Student: The target is a bacterial DUF1653 domain-containing protein: MAYMHKNSKGESYYLHGRMVTLRGGLKLKIFYFARKPKGKDEIEAIPDGYKVVENKRTGLPMLKKAK

The starting nanobody, numbered sequentially, is: QVQLVESGGGLVQAGGSLRLSCAASGYLSSDYIMGWFRQAPGKEREGVAAMDIRQGTTLYADSVKGRFTISRDKGKNTVYLQMDSLKPEDTATYYCAAILFGSDYSLNYQWGQGTQVTVSS

In silico complex, binder last:
């Protein structure tokens, strides 16, 4: 079950993550929210050390490292 | 539509330090990765350090961990690579890249022209 974030406009977004490999082999985990669970790459909880922030114009959520 | 200009390369003795700069101009979305890559003659281009600008995550190749530091000037579109304890094997052309996500999260690279770093023994 993907973690769901309901934004300030009442819209539901579902947390996903995937590993990307940069040229030459560096691997980076990216996180993103999608309007529907995609059936793959779903993440059930906010990873440790991250918080959800919301784009004020669009309401789109993203994860950002907490300080 | 972004242009990248590297600077700060040069000749340095082993054990020395250099600071590379990558100035970005043009349009960049808030959803990108800045990376430093290097290529020695006869070798493939390899990733050295990367920073996910949106999420704040940094990564380093094992060969440079503890010696190189990627950083960003948030007031300018400039990314830096501080290179300390340089070794002759660090000799290469260093490139910065802006790595943009497509709508399907595919990776699209925008490369700079490169700056030479030469470390003498």
């Amino acid at each position: 079950m993907a973690y769901m974030h309901k934004n300030s406009k009442g819209e539901s977004y579902y947390l996903h993550g995937r590993m990307v490999t940069l040229r030459g082999g560096l691997k980076l985990k990216i996180f993103y929210f999608a309007r529907k669970p995609k059936g793959k790459d779903e993440i059930e909880a906010i990873p440790d050390g991250y918080k959800v922030v919301e784009n004020k114009r669009t309401g789109l959520p993203m994860l950002k490292k907490a300080k | 539509q972004v242009q990248l200009v590297e600077s700060g390369g040069g000749l340095v003795q082993a054990g020395g330090s250099l600071r590379l700069s990558c100035a970005a101009s043009g349009y960049l979305s808030s959803d990108y990765i800045m990376g430093w890559f290097r290529q020695a003659p006869g070798k493939e281009r390899e990733g050295v350090a990367a920073m996910d600008i949106r999420q704040g995550t940094t990564l380093y190749a094992d060969s440079v961990k503890g010696r190189f530091t990627i950083s960003r000037d948030k007031g300018k579109n400039t990314v830096y690579l501080q290179m300390d304890s340089l070794k002759p094997e660090d000799t290469a052309t260093y490139y910065c890249a802006a790595i943009l996500f497509g709508s399907d999260y595919s990776l699209n690279y925008q490369w700079g022209q490169g700056t030479q770093v030469t470390v003498s023994s």

Tutor: All structures and binding effects here are model predictions, and experiments might show otherwise.

Student: Binder Ile33 touches target Leu28, while Gln55 hydrogen-bonds to the target backbone at Phe31 and Lys65. Do Ile33Trp and Gln55Val together weaken binding?

Tutor: No, predicted binding looks unaffected, and the parent sequence stays. Trp33 keeps Leu28, while Val55 trades those bonds for packing on target Met62 and Lys64, perhaps an even exchange.

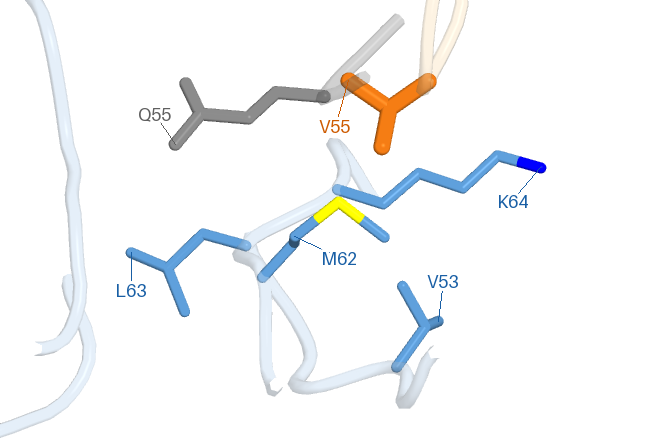
Gln55Val near target Met62 and Lys64, with the old side chain overlaid in gray, the new one orange and target residues blue. The close-ups each come from a single predicted structure, whose polar contacts are dashed; some don't hold up in repeat predictions, and the text doesn't count them.

Student: Binder Tyr109 packs against target Arg23 and hydrogen-bonds to its backbone. Is binding gained or reduced with Tyr109Val plus Ile33Val, beside target Leu28?

Tutor: Reduced, in the prediction. No reliable pose emerges, so lost reach from the shorter side chains is only a guess.

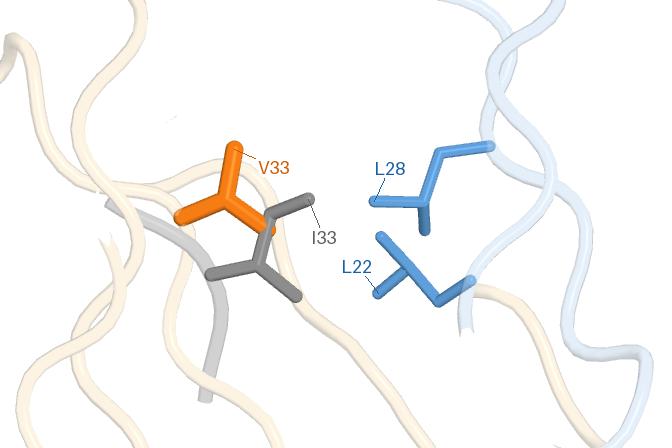
Ile33Val beside target Leu22 and Leu28.

Student: Binder Leu59 touches target Leu28, and Ile99 touches target Leu22. Suppose I claim that Leu59Phe with Ile99Arg binds better.

Tutor: I disagree; it is predicted to bind worse. Its placement is uncertain, though arginine's charge may suit a leucine neighbor poorly.

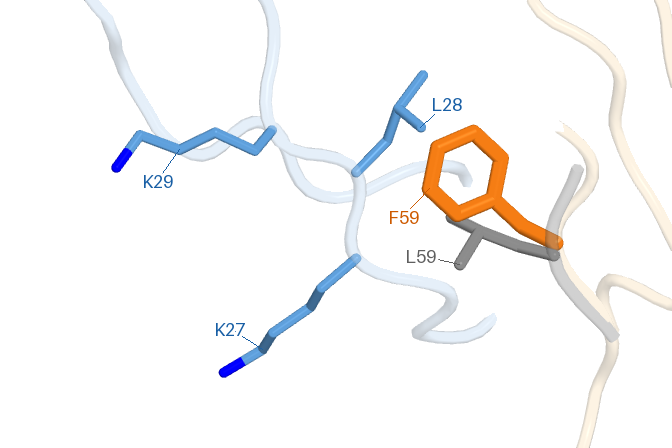
Leu59Phe overlaid on the earlier pose, near target Lys27, Leu28 and Lys29.

Student: Binder Asp52 only grazes target Leu28 and Ile30. How does Asp52Leu look?

Tutor: Promising: predicted binding improves, and this becomes the parent sequence. Leu52 packs against Ile30, probably suiting that greasy patch better than a carboxylate, which prefers water.

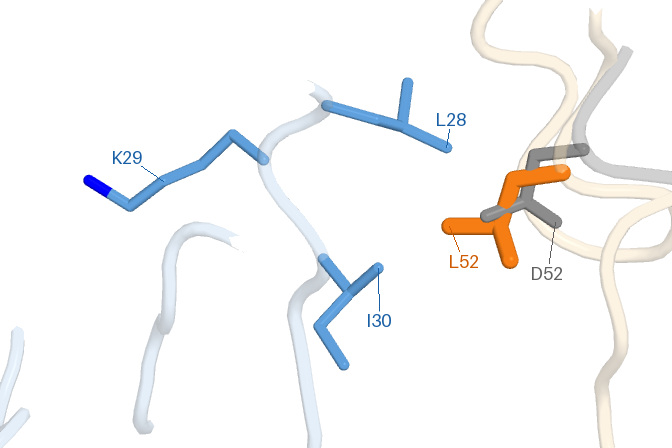
Asp52Leu beside target Leu28 and Ile30.

Student: Binder Ile33 and Phe101 rest on target Leu28 and Ile30, respectively. What do Ile33Glu and Phe101Ala do to affinity?

Tutor: They lower predicted affinity sharply. There is no trustworthy pose, but adding charge and removing a ring could both spoil hydrophobic packing.

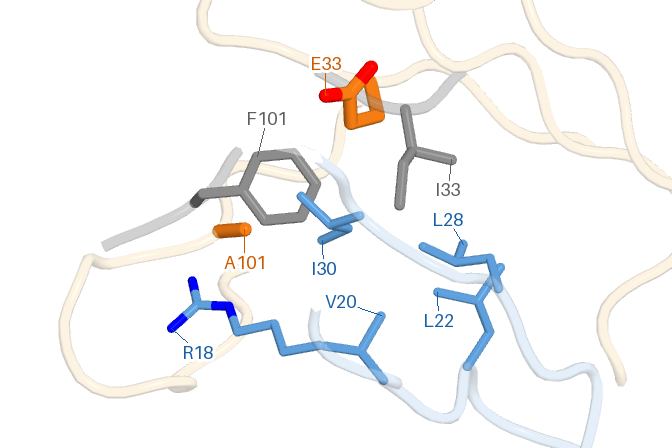
Ile33Glu and Phe101Ala near target Leu22, Leu28 and Ile30.

Student: Binder Phe101 meets target Ile30, and Tyr105 meets target Arg18, Ile30 and Tyr32. Do Phe101Tyr and Tyr105Phe weaken binding?

Tutor: No, they greatly strengthen it in the model, and both join the parent sequence. The rings keep their partners, and Phe105 adds target Val20. Shedding a hydroxyl may help it settle there, though neither replacement is tested alone.

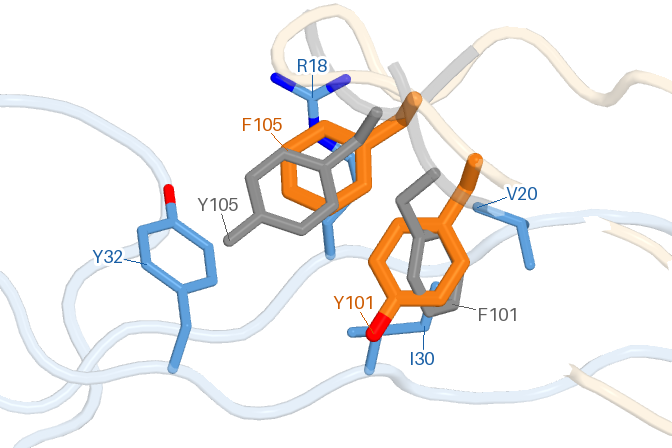
Phe101Tyr and Tyr105Phe with target Arg18, Val20, Ile30 and Tyr32.

Student: Binder Asp104 brushes target Arg18, and Tyr109 holds target Arg23. Is binding gained or reduced with Asp104Ser and Tyr109Asn?

Tutor: Greatly reduced, by prediction. Neither new residue keeps a steady contact. Losing the tyrosine's packing and hydrogen bond seems the likelier cause.

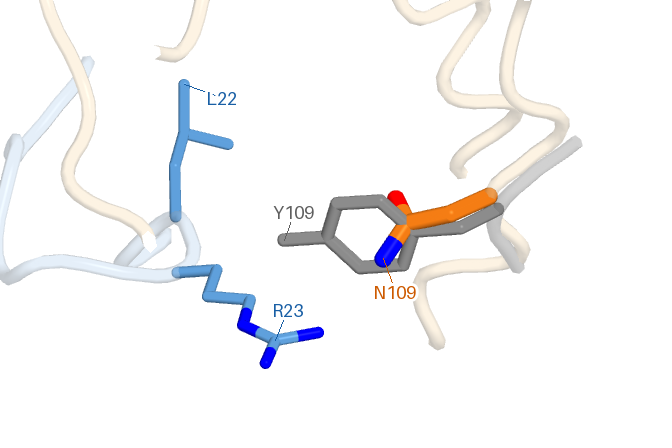
Tyr109Asn beside target Leu22 and Arg23.

Student: Binder Leu52 now covers target Leu28 and Ile30, and Leu59 lies along target Leu26, Lys27 and Leu28. Would you agree that the Leu52Gly, Leu59Met variant binds better?

Tutor: No, it is predicted to bind far worse. Gly52 scarcely reaches Leu28 and Met59 keeps only Leu26, suggesting that this strand needs fuller nonpolar cover.

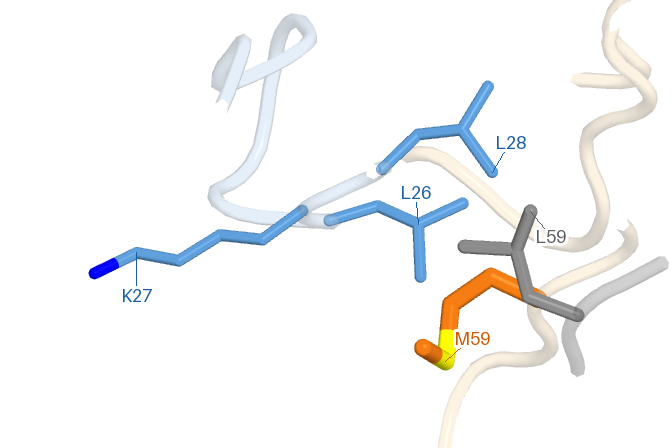
Leu59Met along target Leu26, Lys27 and Leu28.

Student: Binder Leu52 and Tyr101 share target Ile30. How does Leu52His with Tyr101Phe look?

Tutor: Very poor; modelled binding deteriorates steeply. Both still touch Ile30, but His52 loses target Leu28, and binder Phe105 loses target Val20. Histidine's polarity or the missing hydroxyl could be responsible.

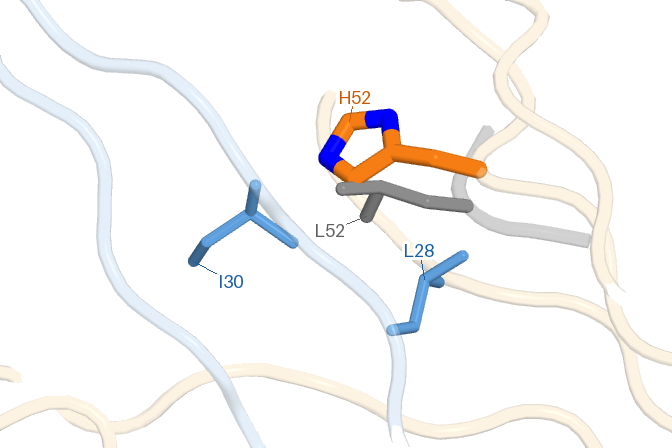
Leu52His beside target Leu28 and Ile30.

Student: Binder Ile99 touches target Leu22, and Phe105 spans target Arg18, Val20, Ile30 and Tyr32. What do Ile99Phe and Phe105Trp do to affinity?

Tutor: Computed affinity falls a long way. Phe99 keeps Leu22, but binder Ile33 loses its contact there, and Trp105 loses Val20. The larger rings may crowd this surface.

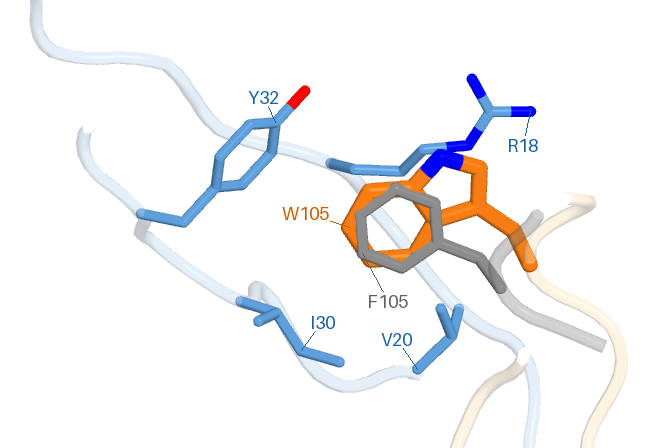
Phe105Trp with target Arg18, Val20, Ile30 and Tyr32.

Student: Binder Asp31 has no steady partner, Arg54 leans on target Met62, and Asp104 skims target Arg18. Do Asp31Asn, Arg54Gly and Asp104Gly weaken binding?

Tutor: No, predicted binding strengthens, and all three enter the parent sequence. They make little or no contact themselves, but binder Phe37 gains target Leu22, and Gln55 gains target Tyr50. The glycines may let the loops settle differently, though no single replacement can be credited.

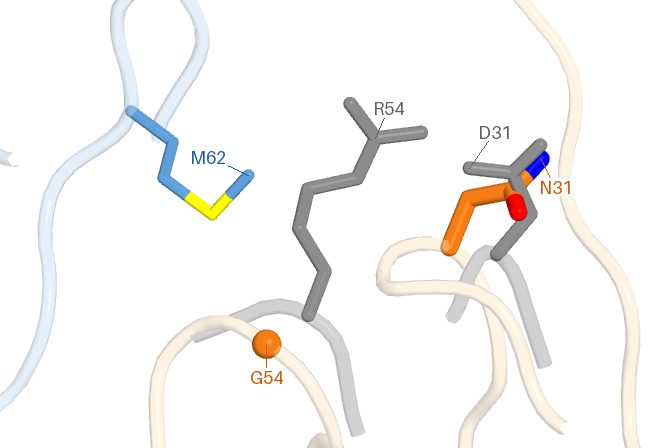
Arg54Gly and Asp31Asn with target Met62.

Student: Binder Gln55 now hydrogen-bonds to the target backbone at Lys29, Phe31 and Lys65, and packs against Phe31 and Tyr50. Is binding gained or reduced with Gln55Leu?

Tutor: Much reduced, the model says. Leu55 touches target Phe31, Tyr50 and Leu63 but makes none of those bonds, and binder Phe105 leaves target Ile30 and Tyr32. In this setting, the new packing apparently cannot compensate.

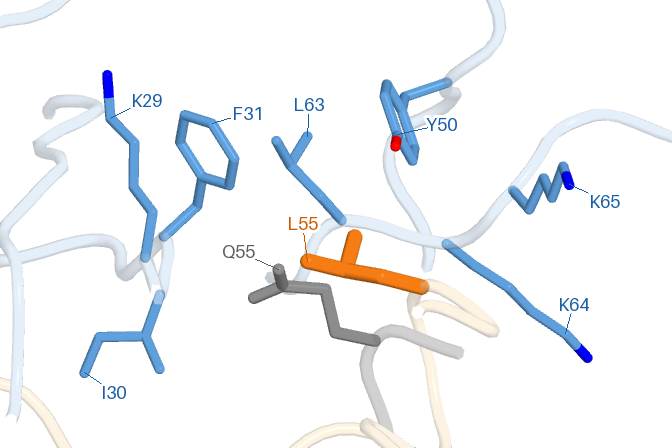
Gln55Leu among target Phe31, Tyr50 and Leu63.

Student: Binder Gly54 lightly contacts target Met62, Leu63 and Lys64, while Tyr109 holds target Arg23. I claim Gly54Ser with Tyr109Pro binds better. Agreed?

Tutor: No, expect far worse binding. No dependable pose is available, but proline removes the aromatic ring and constrains the backbone, either of which could hurt.

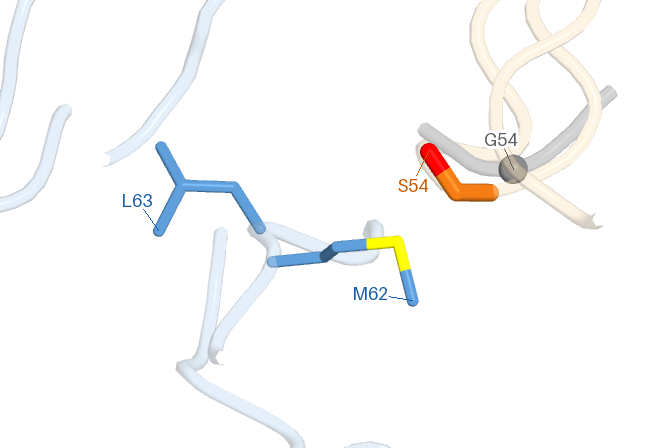
Gly54Ser near target Met62 and Leu63.

Student: Returning to binder Gln55 and its bonds to the target backbone, how does Gln55Asp look?

Tutor: Poor; predicted binding drops heavily. Asp55 hardly reaches target Tyr50, Leu63 and Lys64. Shorter, charged and lacking a side-chain hydrogen-bond donor, it probably replaces neither glutamine's bonding nor its packing.

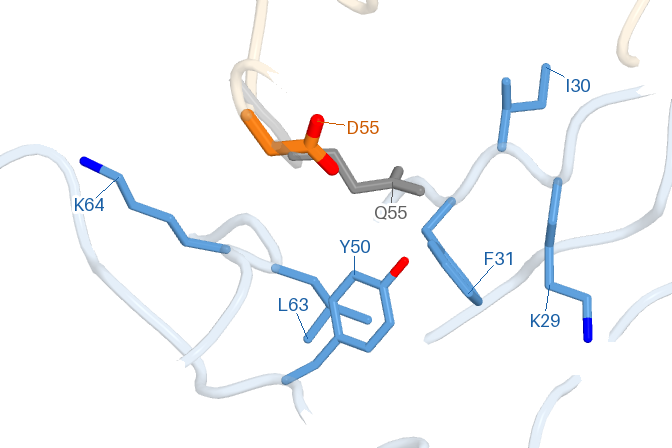
Gln55Asp among target Phe31, Tyr50, Leu63 and Lys64.

Student: Binder Ile33 sits on target Leu22 and Leu28, and Tyr101 on target Ile30. What do Ile33Phe and Tyr101Trp do to affinity?

Tutor: They lower computed affinity greatly. Trp101 keeps Ile30 and Phe33 adds target Val20 and Ile30, but binder Gln55 loses target Lys29 and Tyr50. Extra bulk may disturb the fit elsewhere.

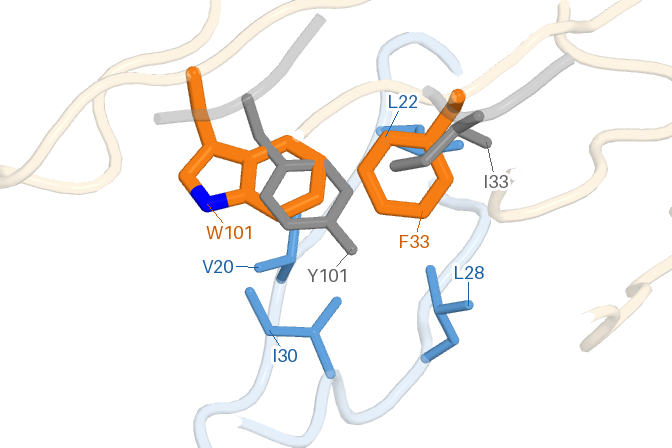
Ile33Phe and Tyr101Trp with target Val20, Leu22, Leu28 and Ile30.

Student: Binder Leu52 covers target Leu28 and Ile30, and Gln55 still bonds to the target backbone. Do Leu52His and Gln55Leu together weaken binding?

Tutor: No, they strengthen predicted binding, and both are kept. His52 rests on Leu28, and Leu55 on target Phe31, Tyr50 and Leu63. Binder Ser29 and Asn31 gain target Met62, and Gly47 forms a backbone hydrogen bond with target Gly24. Gln55Leu alone fares far worse, so His52 makes the difference here, perhaps by shifting how the binder sits. The contacts do not fully explain it.

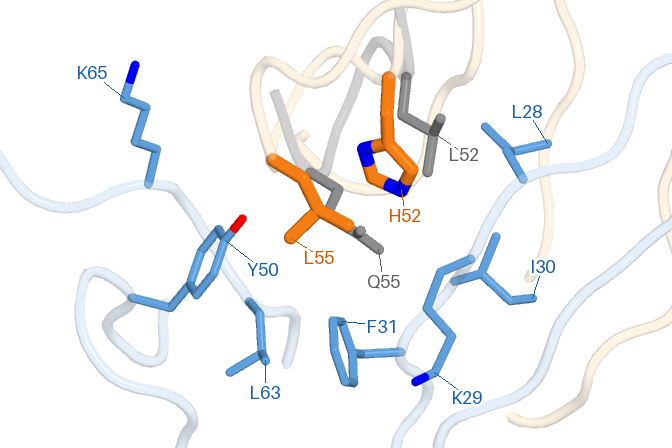
Gln55Leu and Leu52His with target Leu28, Phe31, Tyr50 and Leu63.

Student: Which design is best overall?

Tutor: That last variant, predicted to bind far better than the start, carries Asp31Asn, Asp52His, Arg54Gly, Gln55Leu, Phe101Tyr, Asp104Gly and Tyr105Phe: QVQLVESGGGLVQAGGSLRLSCAASGYLSSNYIMGWFRQAPGKEREGVAAMHIGLGTTLYADSVKGRFTISRDKGKNTVYLQMDSLKPEDTATYYCAAILYGSGFSLNYQWGQGTQVTVSS

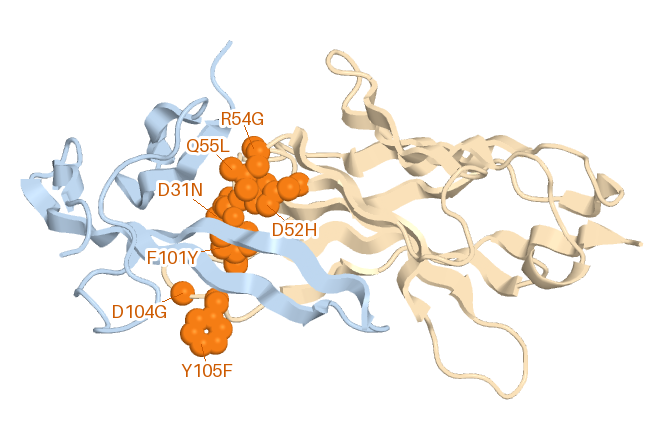
The final complex, with the target pale blue, the binder pale orange and changed side chains as orange spheres.

Student: What does this target want from a binder?

Tutor: The predictions favor well-fitted nonpolar cover for its strands. Binder Ile33, Leu59 and Ile99 supply medium-sized side chains around target Leu22 and Leu28, while Tyr101 and Phe105 lay rings across target Arg18, Ile30 and Tyr32. At target Arg23, they favor binder Tyr109, which offers both a ring and a hydrogen bond, supported by Phe37 and Trp111.

Binder positions 52 and 55 are best chosen together, as leucine with glutamine or, better, histidine with leucine. Asn31, Gly54 and Gly104 are favored as a group. The predictions argue against charge on the hydrophobic patch, aspartate at 55, losing Tyr109 and bulkier rings at 99, 101 or 105, although most of those warnings come from paired replacements.